# Nanobody design against a gammaproteobacterial HPt domain

The site on this HPt domain-containing protein from Gammaproteobacteria posed a problem of mixed chemistry. Its largely helical surface set a phenylalanine, a leucine and a tyrosine among acidic and basic side chains, so a binder had to cover the hydrophobic groups while leaving the charges paired or solvated. The structures and effects on binding described here were all computed, not measured.

Target sequence: MSEYSYGWEKLHVSIHALAGPGTQSERLVNAVVFNLIHIDSGVDLPPSIRDEFEEFISYISSGEPKGEEGTVEAKVNTFSDFDLKLAVERIISFYDQVCRYMEPS

Starting nanobody: QVQLQESGGGLVQAGGSLRLSCAASGRTDSINAMGWFRQAPGTEREFVAAIIRSSGSTYYADSVKGRFTISIDKAKNTVYLQMNSLKPEDTAVYYCAASLRSGGDPSGIYWGQGTQVTVSS

A model of the two together, with the target as the first chain:
Amino acid sequence: MSEYSYGWEKLHVSIHALAGPGTQSERLVNAVVFNLIHIDSGVDLPPSIRDEFEEFISYISSGEPKGEEGTVEAKVNTFSDFDLKLAVERIISFYDQVCRYMEPS
Amino acid sequence: QVQLQESGGGLVQAGGSLRLSCAASGRTDSINAMGWFRQAPGTEREFVAAIIRSSGSTYYADSVKGRFTISIDKAKNTVYLQMNSLKPEDTAVYYCAASLRSGGDPSGIYWGQGTQVTVSS
């Protein structure tokens, strides 16, 4: 069992959320809010990606709500097409990197 | 906030090379990432490449991977796109884009004016 199996699982489910229904913004918010925010980078992720993952979460959860939305949705509501594309690419990259630590069964 | 100025476009033969530059000015310390999009007439703007300012991590569209290289000079807040092995289908207006830590702006305040790249067959 890889010591990073929880981080892998959350990233894996987040990829499925990105492929799910709704707009790209809605899928991105769901991927982060229901999956990635639960990762403890210090224990769930390899050291090589911890700093970048922590920076990504800090960045995407730094929105200023103007109503009832959470901080992630508030942030993603400010996103241009570039911001959306880049955020998705970063999540895919985190998943790909964690996959390299998963042993075949 | 942030102003972006592209340069380096032009006309080139297929198989040739060009290097685009994009200089950022204004509140450049707030930049999260910089990158490039392109748009050919009658098509939607498409992602080309991006670089995370803090880590140097790079991301590329599949259509340009292996041919294009993005880089950044953090001291000058300038991003470069080295375009090699150019094809006629690379013909487009290339737009520099910036992602700010405070968030993007759909109105286009984080986009340059564009620079034309024309690749003749």

Numbering runs sequentially along each chain and follows no antibody scheme. In the starting model, binder F37, A50, A97 and S99 gathered around target F82, with S99 also hydrogen-bonding to target D83. In CDR2, I52 and Y59 lay against target L86 and R90, and S57 hydrogen-bonded to target E52. The CDR3 backbone bonded to target K75, T78 and D83. Framework F47 rested on target K85, and CDR1 N32 on the target's own Y59.

1. Our model estimated that R53->W boosted binding. Neither side chain at this CDR2 position kept a lasting contact with the target, so the contacts did not explain the gain. The variant became the working design.

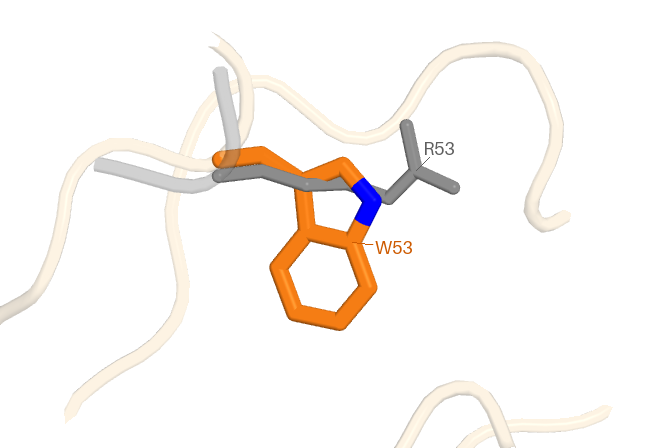
R53->W, with the old side chain gray and the new one orange; target residues, blue in the close-ups, are too distant to appear here. Throughout, dashed lines are the polar contacts of just the one model drawn; a bond that most other predictions lack is treated as absent in the text.

2. In the I52->Q variant, predicted recognition of the target was poorer than in the working design. This CDR2 isoleucine had lain against target L86 and R90, whereas glutamine kept only R90, and binder Y59 also lost target S93. A polar amide was probably a poor partner for the leucine. I52 stayed.

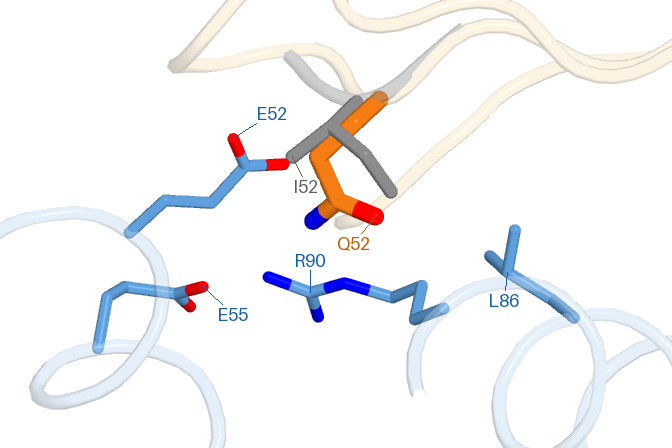
I52->Q beside target E52, E55, L86 and R90.

3. When G35->M and I52->Q went into the binder together, modelled affinity fell sharply. G35 in CDR1 had just grazed target F82, and I52 had covered target L86 and R90, but the variant could not be placed reliably. Since glutamine alone had cost less, methionine likely added damage, perhaps by crowding the space around F82. Neither was kept.

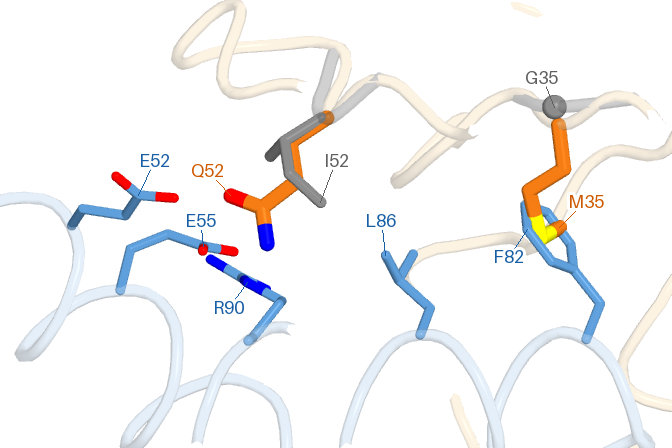
G35->M and I52->Q laid onto the earlier pose, with target E52, E55, F82, L86 and R90.

4. The S99->N variant's predicted affinity decreased steeply. Like the CDR3 serine, asparagine touched target F82 and hydrogen-bonded to D83, but it also pressed against D83, and binder F47 lost target K85. The larger side chain may have fitted only at the expense of neighbouring packing. Serine was retained.

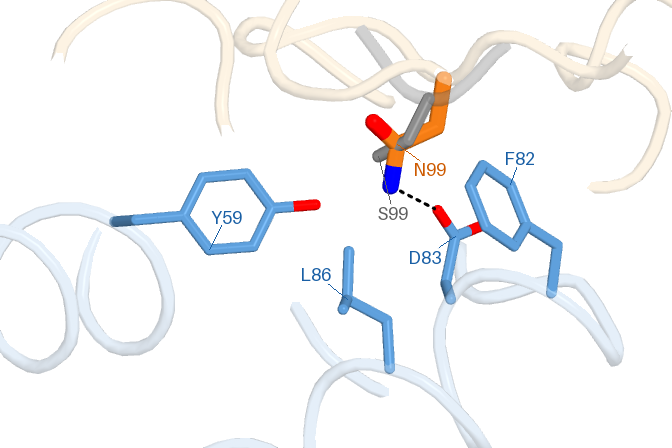
S99->N with target Y59, F82, D83 and L86.

5. The model estimated that binder Y59->E greatly diminished binding. This CDR2 tyrosine had hydrogen-bonded to target E52 and stretched across L86, E89, R90 and S93; with glutamate, no dependable binding mode emerged. Losing the ring and bringing a negative charge toward target E52 and E89 could both have hurt. The mutation was dropped.

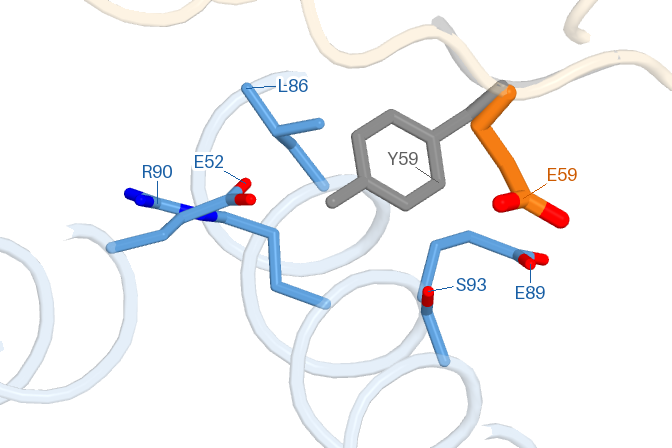
Binder Y59->E laid onto the earlier pose, with target E52, L86, E89, R90 and S93.

6. With M34->V and I109->G, computed recognition improved over the working design. Position 34 in CDR1 only brushed target F82 before and after, while position 109 in CDR3 went from resting on target S80 to scarcely reaching it. These contacts offered no clear reason for the gain, and neither mutation was tried alone. Both joined W53 in the working design.

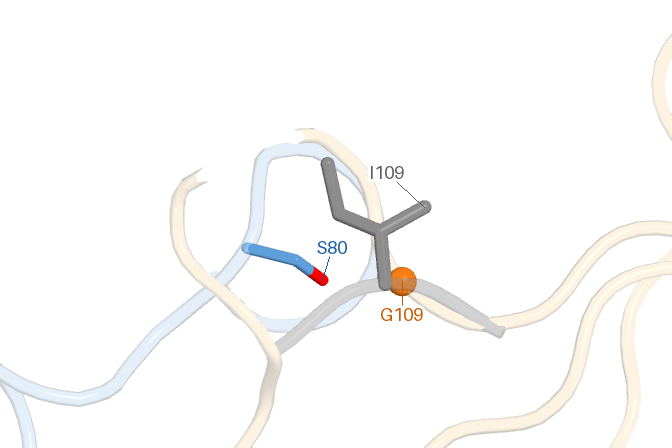
I109->G beside target S80.

7. When G35->N and G104->F were introduced, expected affinity dropped heavily, and the model found no trustworthy pose. G35 had sat at the edge of target F82, and the backbone of G104 in CDR3 had hydrogen-bonded to target D83 and the T78 backbone. Either replacement could have added unwelcome bulk or restricted the backbone. Both glycines stayed.

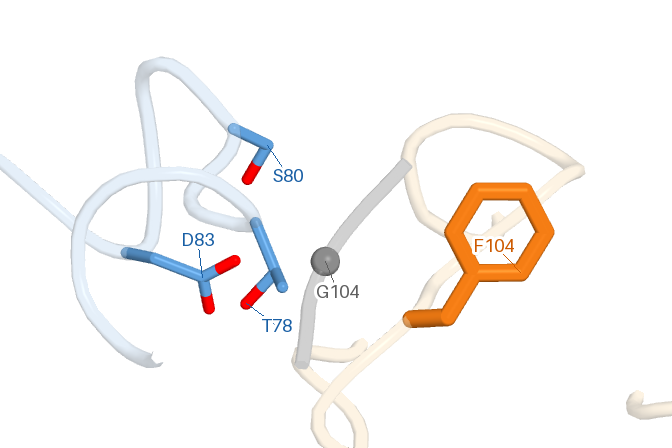
G104->F laid onto the earlier pose, with target T78, S80 and D83.

8. For the variant carrying S54->H and G108->R, predicted affinity decreased markedly. Position 54 in CDR2 had no persistent target contact either way. In CDR3, arginine just reached target Y59 where glycine had had no steady partner, and binder F47 lost target K85. That loss also accompanied S99->N, but the contacts hardly accounted for so large a fall. The pair was discarded.

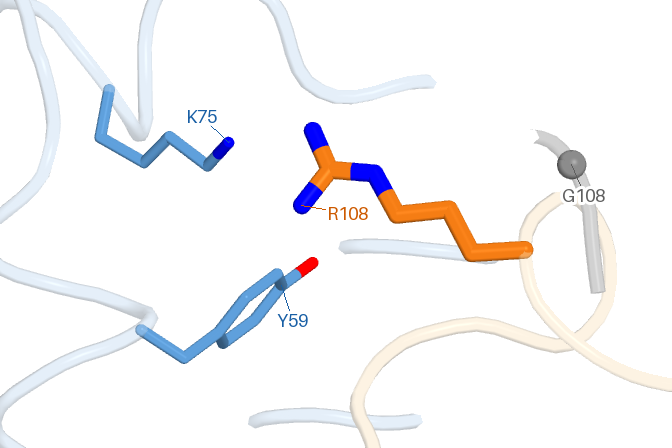
G108->R with target Y59 and K75, the old binder laid onto the new pose.

9. Our model estimated that S55->F with Y59->E, both in CDR2, severely diminished binding. Both old residues had hydrogen-bonded to target E52. The binder now shifted, leaving F55 faintly touching target I57, and E59 grazing target V33 and F34. The tyrosine's broad packing vanished, as did the contact of binder F47 with target E89 and the bonds of G104 to target T78 and D83. Y59->E had been damaging enough alone that the phenylalanine's share was unclear. Neither was carried forward.

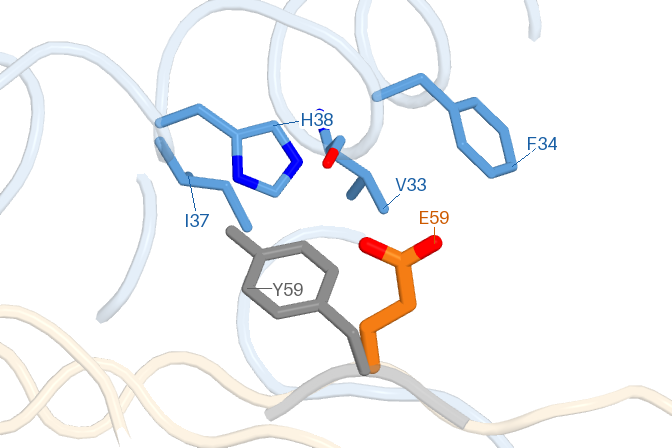
Binder Y59->E with target V33, F34, I37 and H38, the old binder laid onto the new pose.

10. With S30->D and G109->I, predicted recognition was about equal to that of the working design. Position 30 in CDR1 still had no stable target partner. The restored isoleucine lay against target S80 and F82, where glycine had only skimmed S80, but binder F47 lost target E89 and G104 lost its bond to target D83. Gains and losses may have cancelled, and the result cautioned against crediting G109 alone in variant 6. The working design stood.

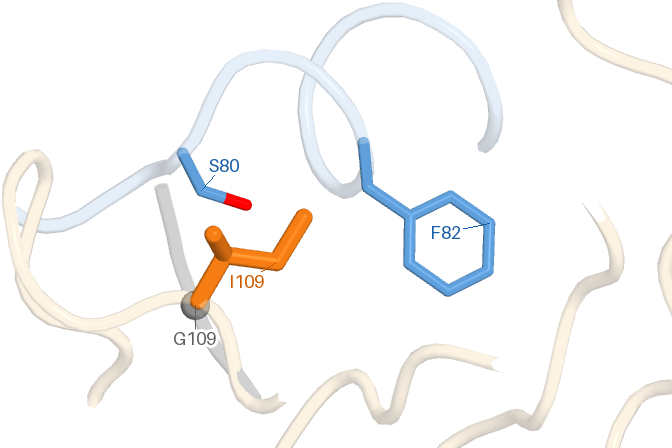
G109->I beside target S80 and F82.

11. When G35->Y and R101->F were put in, modelled affinity plunged, and the binder's placement became uncertain. G35 had bordered target F82, and R101 in CDR3 had bonded through its backbone to target K75. Crowding at position 35 would fit the methionine and asparagine variants too, although replacing the arginine could have contributed. Both mutations were rejected.

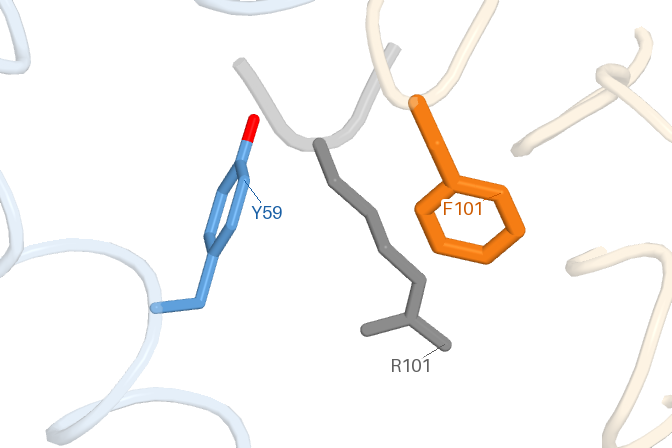
R101->F near target Y59.

12. The S102->G variant's predicted affinity was essentially maintained. This CDR3 serine had lightly touched target K75 and T78, and glycine grazed only K75. Binder P106 settled against target T78 while G104 lost its bond to target D83, suggesting that the loop could trade contacts cheaply. The working design kept S102.

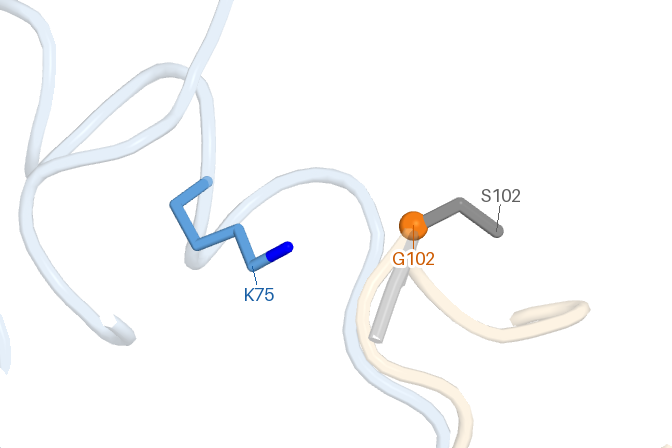
S102->G beside target K75.

13. The model estimated that S57->H with D105->Q left binding about the same. In CDR2, histidine leaned on target E52 in place of serine's hydrogen bond. In CDR3, D105 had only brushed target T78 and S80, whereas glutamine hydrogen-bonded to target D83, and G104 lost its backbone bonds to T78 and D83. A neutral amide suits a carboxylate, so the new bond may have offset the losses. Neither mutation was adopted.

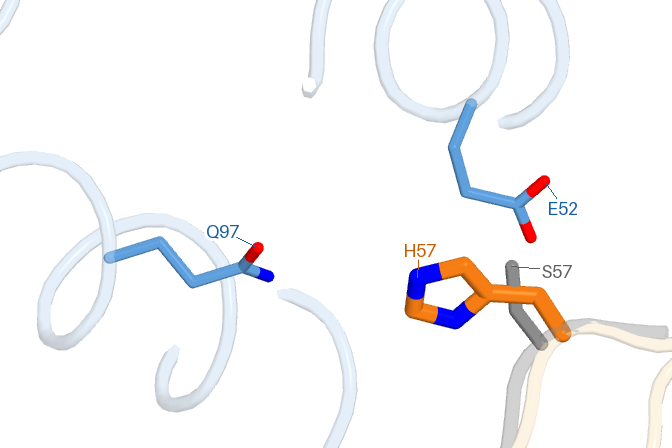
S57->H with target E52 and Q97.

14. In the binder Y59->T variant, computed recognition was far poorer than in the working design. Threonine reached only target E89, giving up L86, R90, S93 and the hydrogen bond to E52. With a neutral residue faring badly as well as glutamate, charge alone seemed an insufficient explanation, and tyrosine's reach and flat surface probably mattered. Y59 stayed.

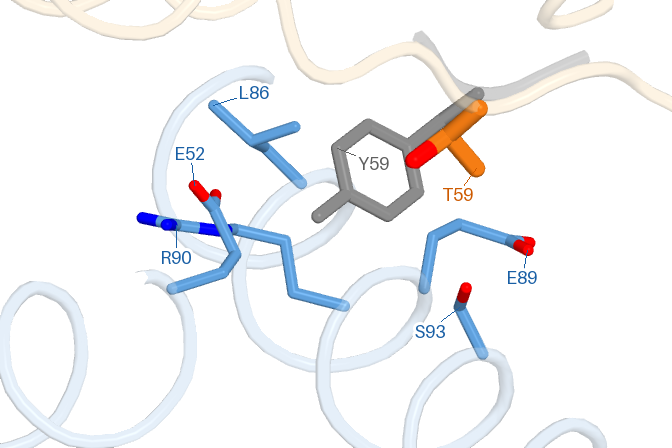
Binder Y59->T with target E52, L86, E89, R90 and S93.

15. When S99->R went into the binder, expected affinity fell a long way, and no credible pose remained. Arginine could in principle pair with target D83, but serine had already hydrogen-bonded to it while fitting against target F82. As with asparagine, lack of room was the likely problem. Serine was kept.

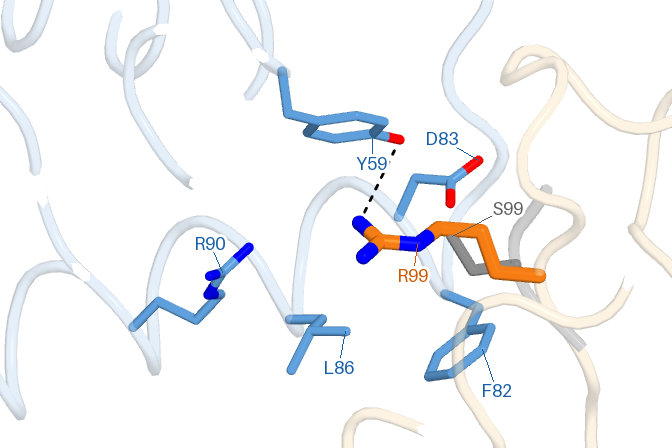
S99->R with target Y59, F82, D83, L86 and R90.

16. For the variant with S99->Y and D105->F, predicted affinity decreased drastically. The complex was too uncertain to show what replaced the contacts of S99 with target F82 and D83, or the light touch of D105 on target T78 and S80. Excess bulk at position 99 fitted the earlier results, though the phenylalanine's effect could not be separated. Both were dropped.

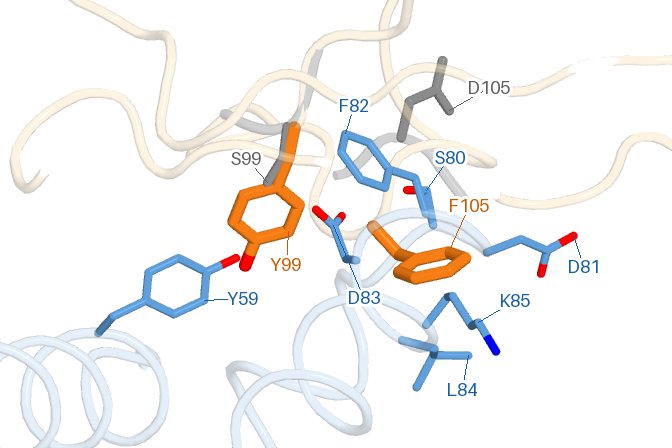
S99->Y and D105->F laid onto the earlier pose, with target Y59 and S80 through K85.

17. Our model estimated that I52->L with G104->S boosted binding. Leucine, unlike glutamine, preserved the packing against both target L86 and R90. S104 merely grazed target T78, without glycine's backbone bonds to T78 and D83, and binder S55 lost its bond to target E52. Leucine may have fitted the hydrophobic patch better, but the contacts did not explain the gain, and neither mutation was isolated. Both were kept.

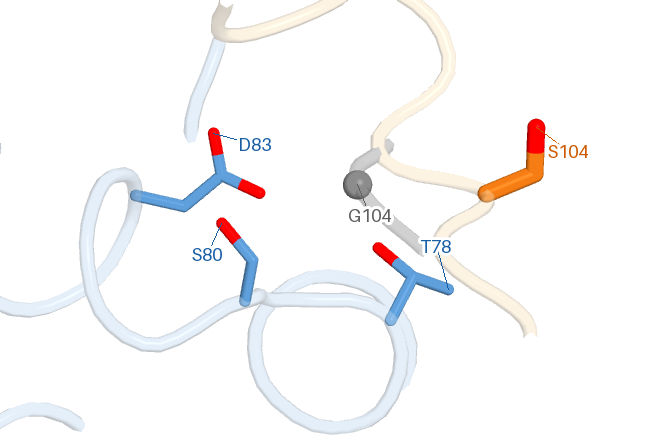
G104->S with target T78, S80 and D83.

Variant 17 was the best design overall, carrying M34->V, I52->L, R53->W, G104->S and I109->G. It was predicted to bind far better than the starting nanobody, and its interface was modelled with confidence.

Final sequence: QVQLQESGGGLVQAGGSLRLSCAASGRTDSINAVGWFRQAPGTEREFVAAILWSSGSTYYADSVKGRFTISIDKAKNTVYLQMNSLKPEDTAVYYCAASLRSGSDPSGGYWGQGTQVTVSS

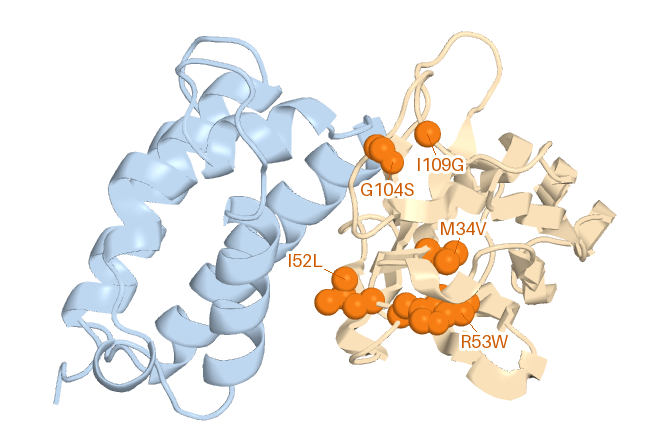
The final complex, with the target pale blue, the binder pale orange and the side chains that differ from the start as orange spheres.

Overall, the predictions favored a close fit around target F82, supplied by aromatic F37 and small A50, A97 and S99 on the binder. They favored serine at position 99, hydrogen-bonded to target D83, an aliphatic side chain at 52 against target L86 and R90, and tyrosine at 59 to span target L86, E89, R90 and S93 while bonding to E52. The final interface also placed binder F47 on target K85 and E89, N32 on target Y59, S57 in a hydrogen bond with target E52, and R101 in a salt bridge with target E55, though none of these binder positions was varied alone.

The predictions argued against enlarging binder residue 99, putting a polar amide at 52, or trading the ring at 59 for a short or acidic side chain. They also pointed toward keeping G35, although it was only ever replaced alongside another mutation. CDR3 positions 102, 104, 105 and 109 accepted some changes, and the backbone hydrogen bonds from 104 appeared dispensable.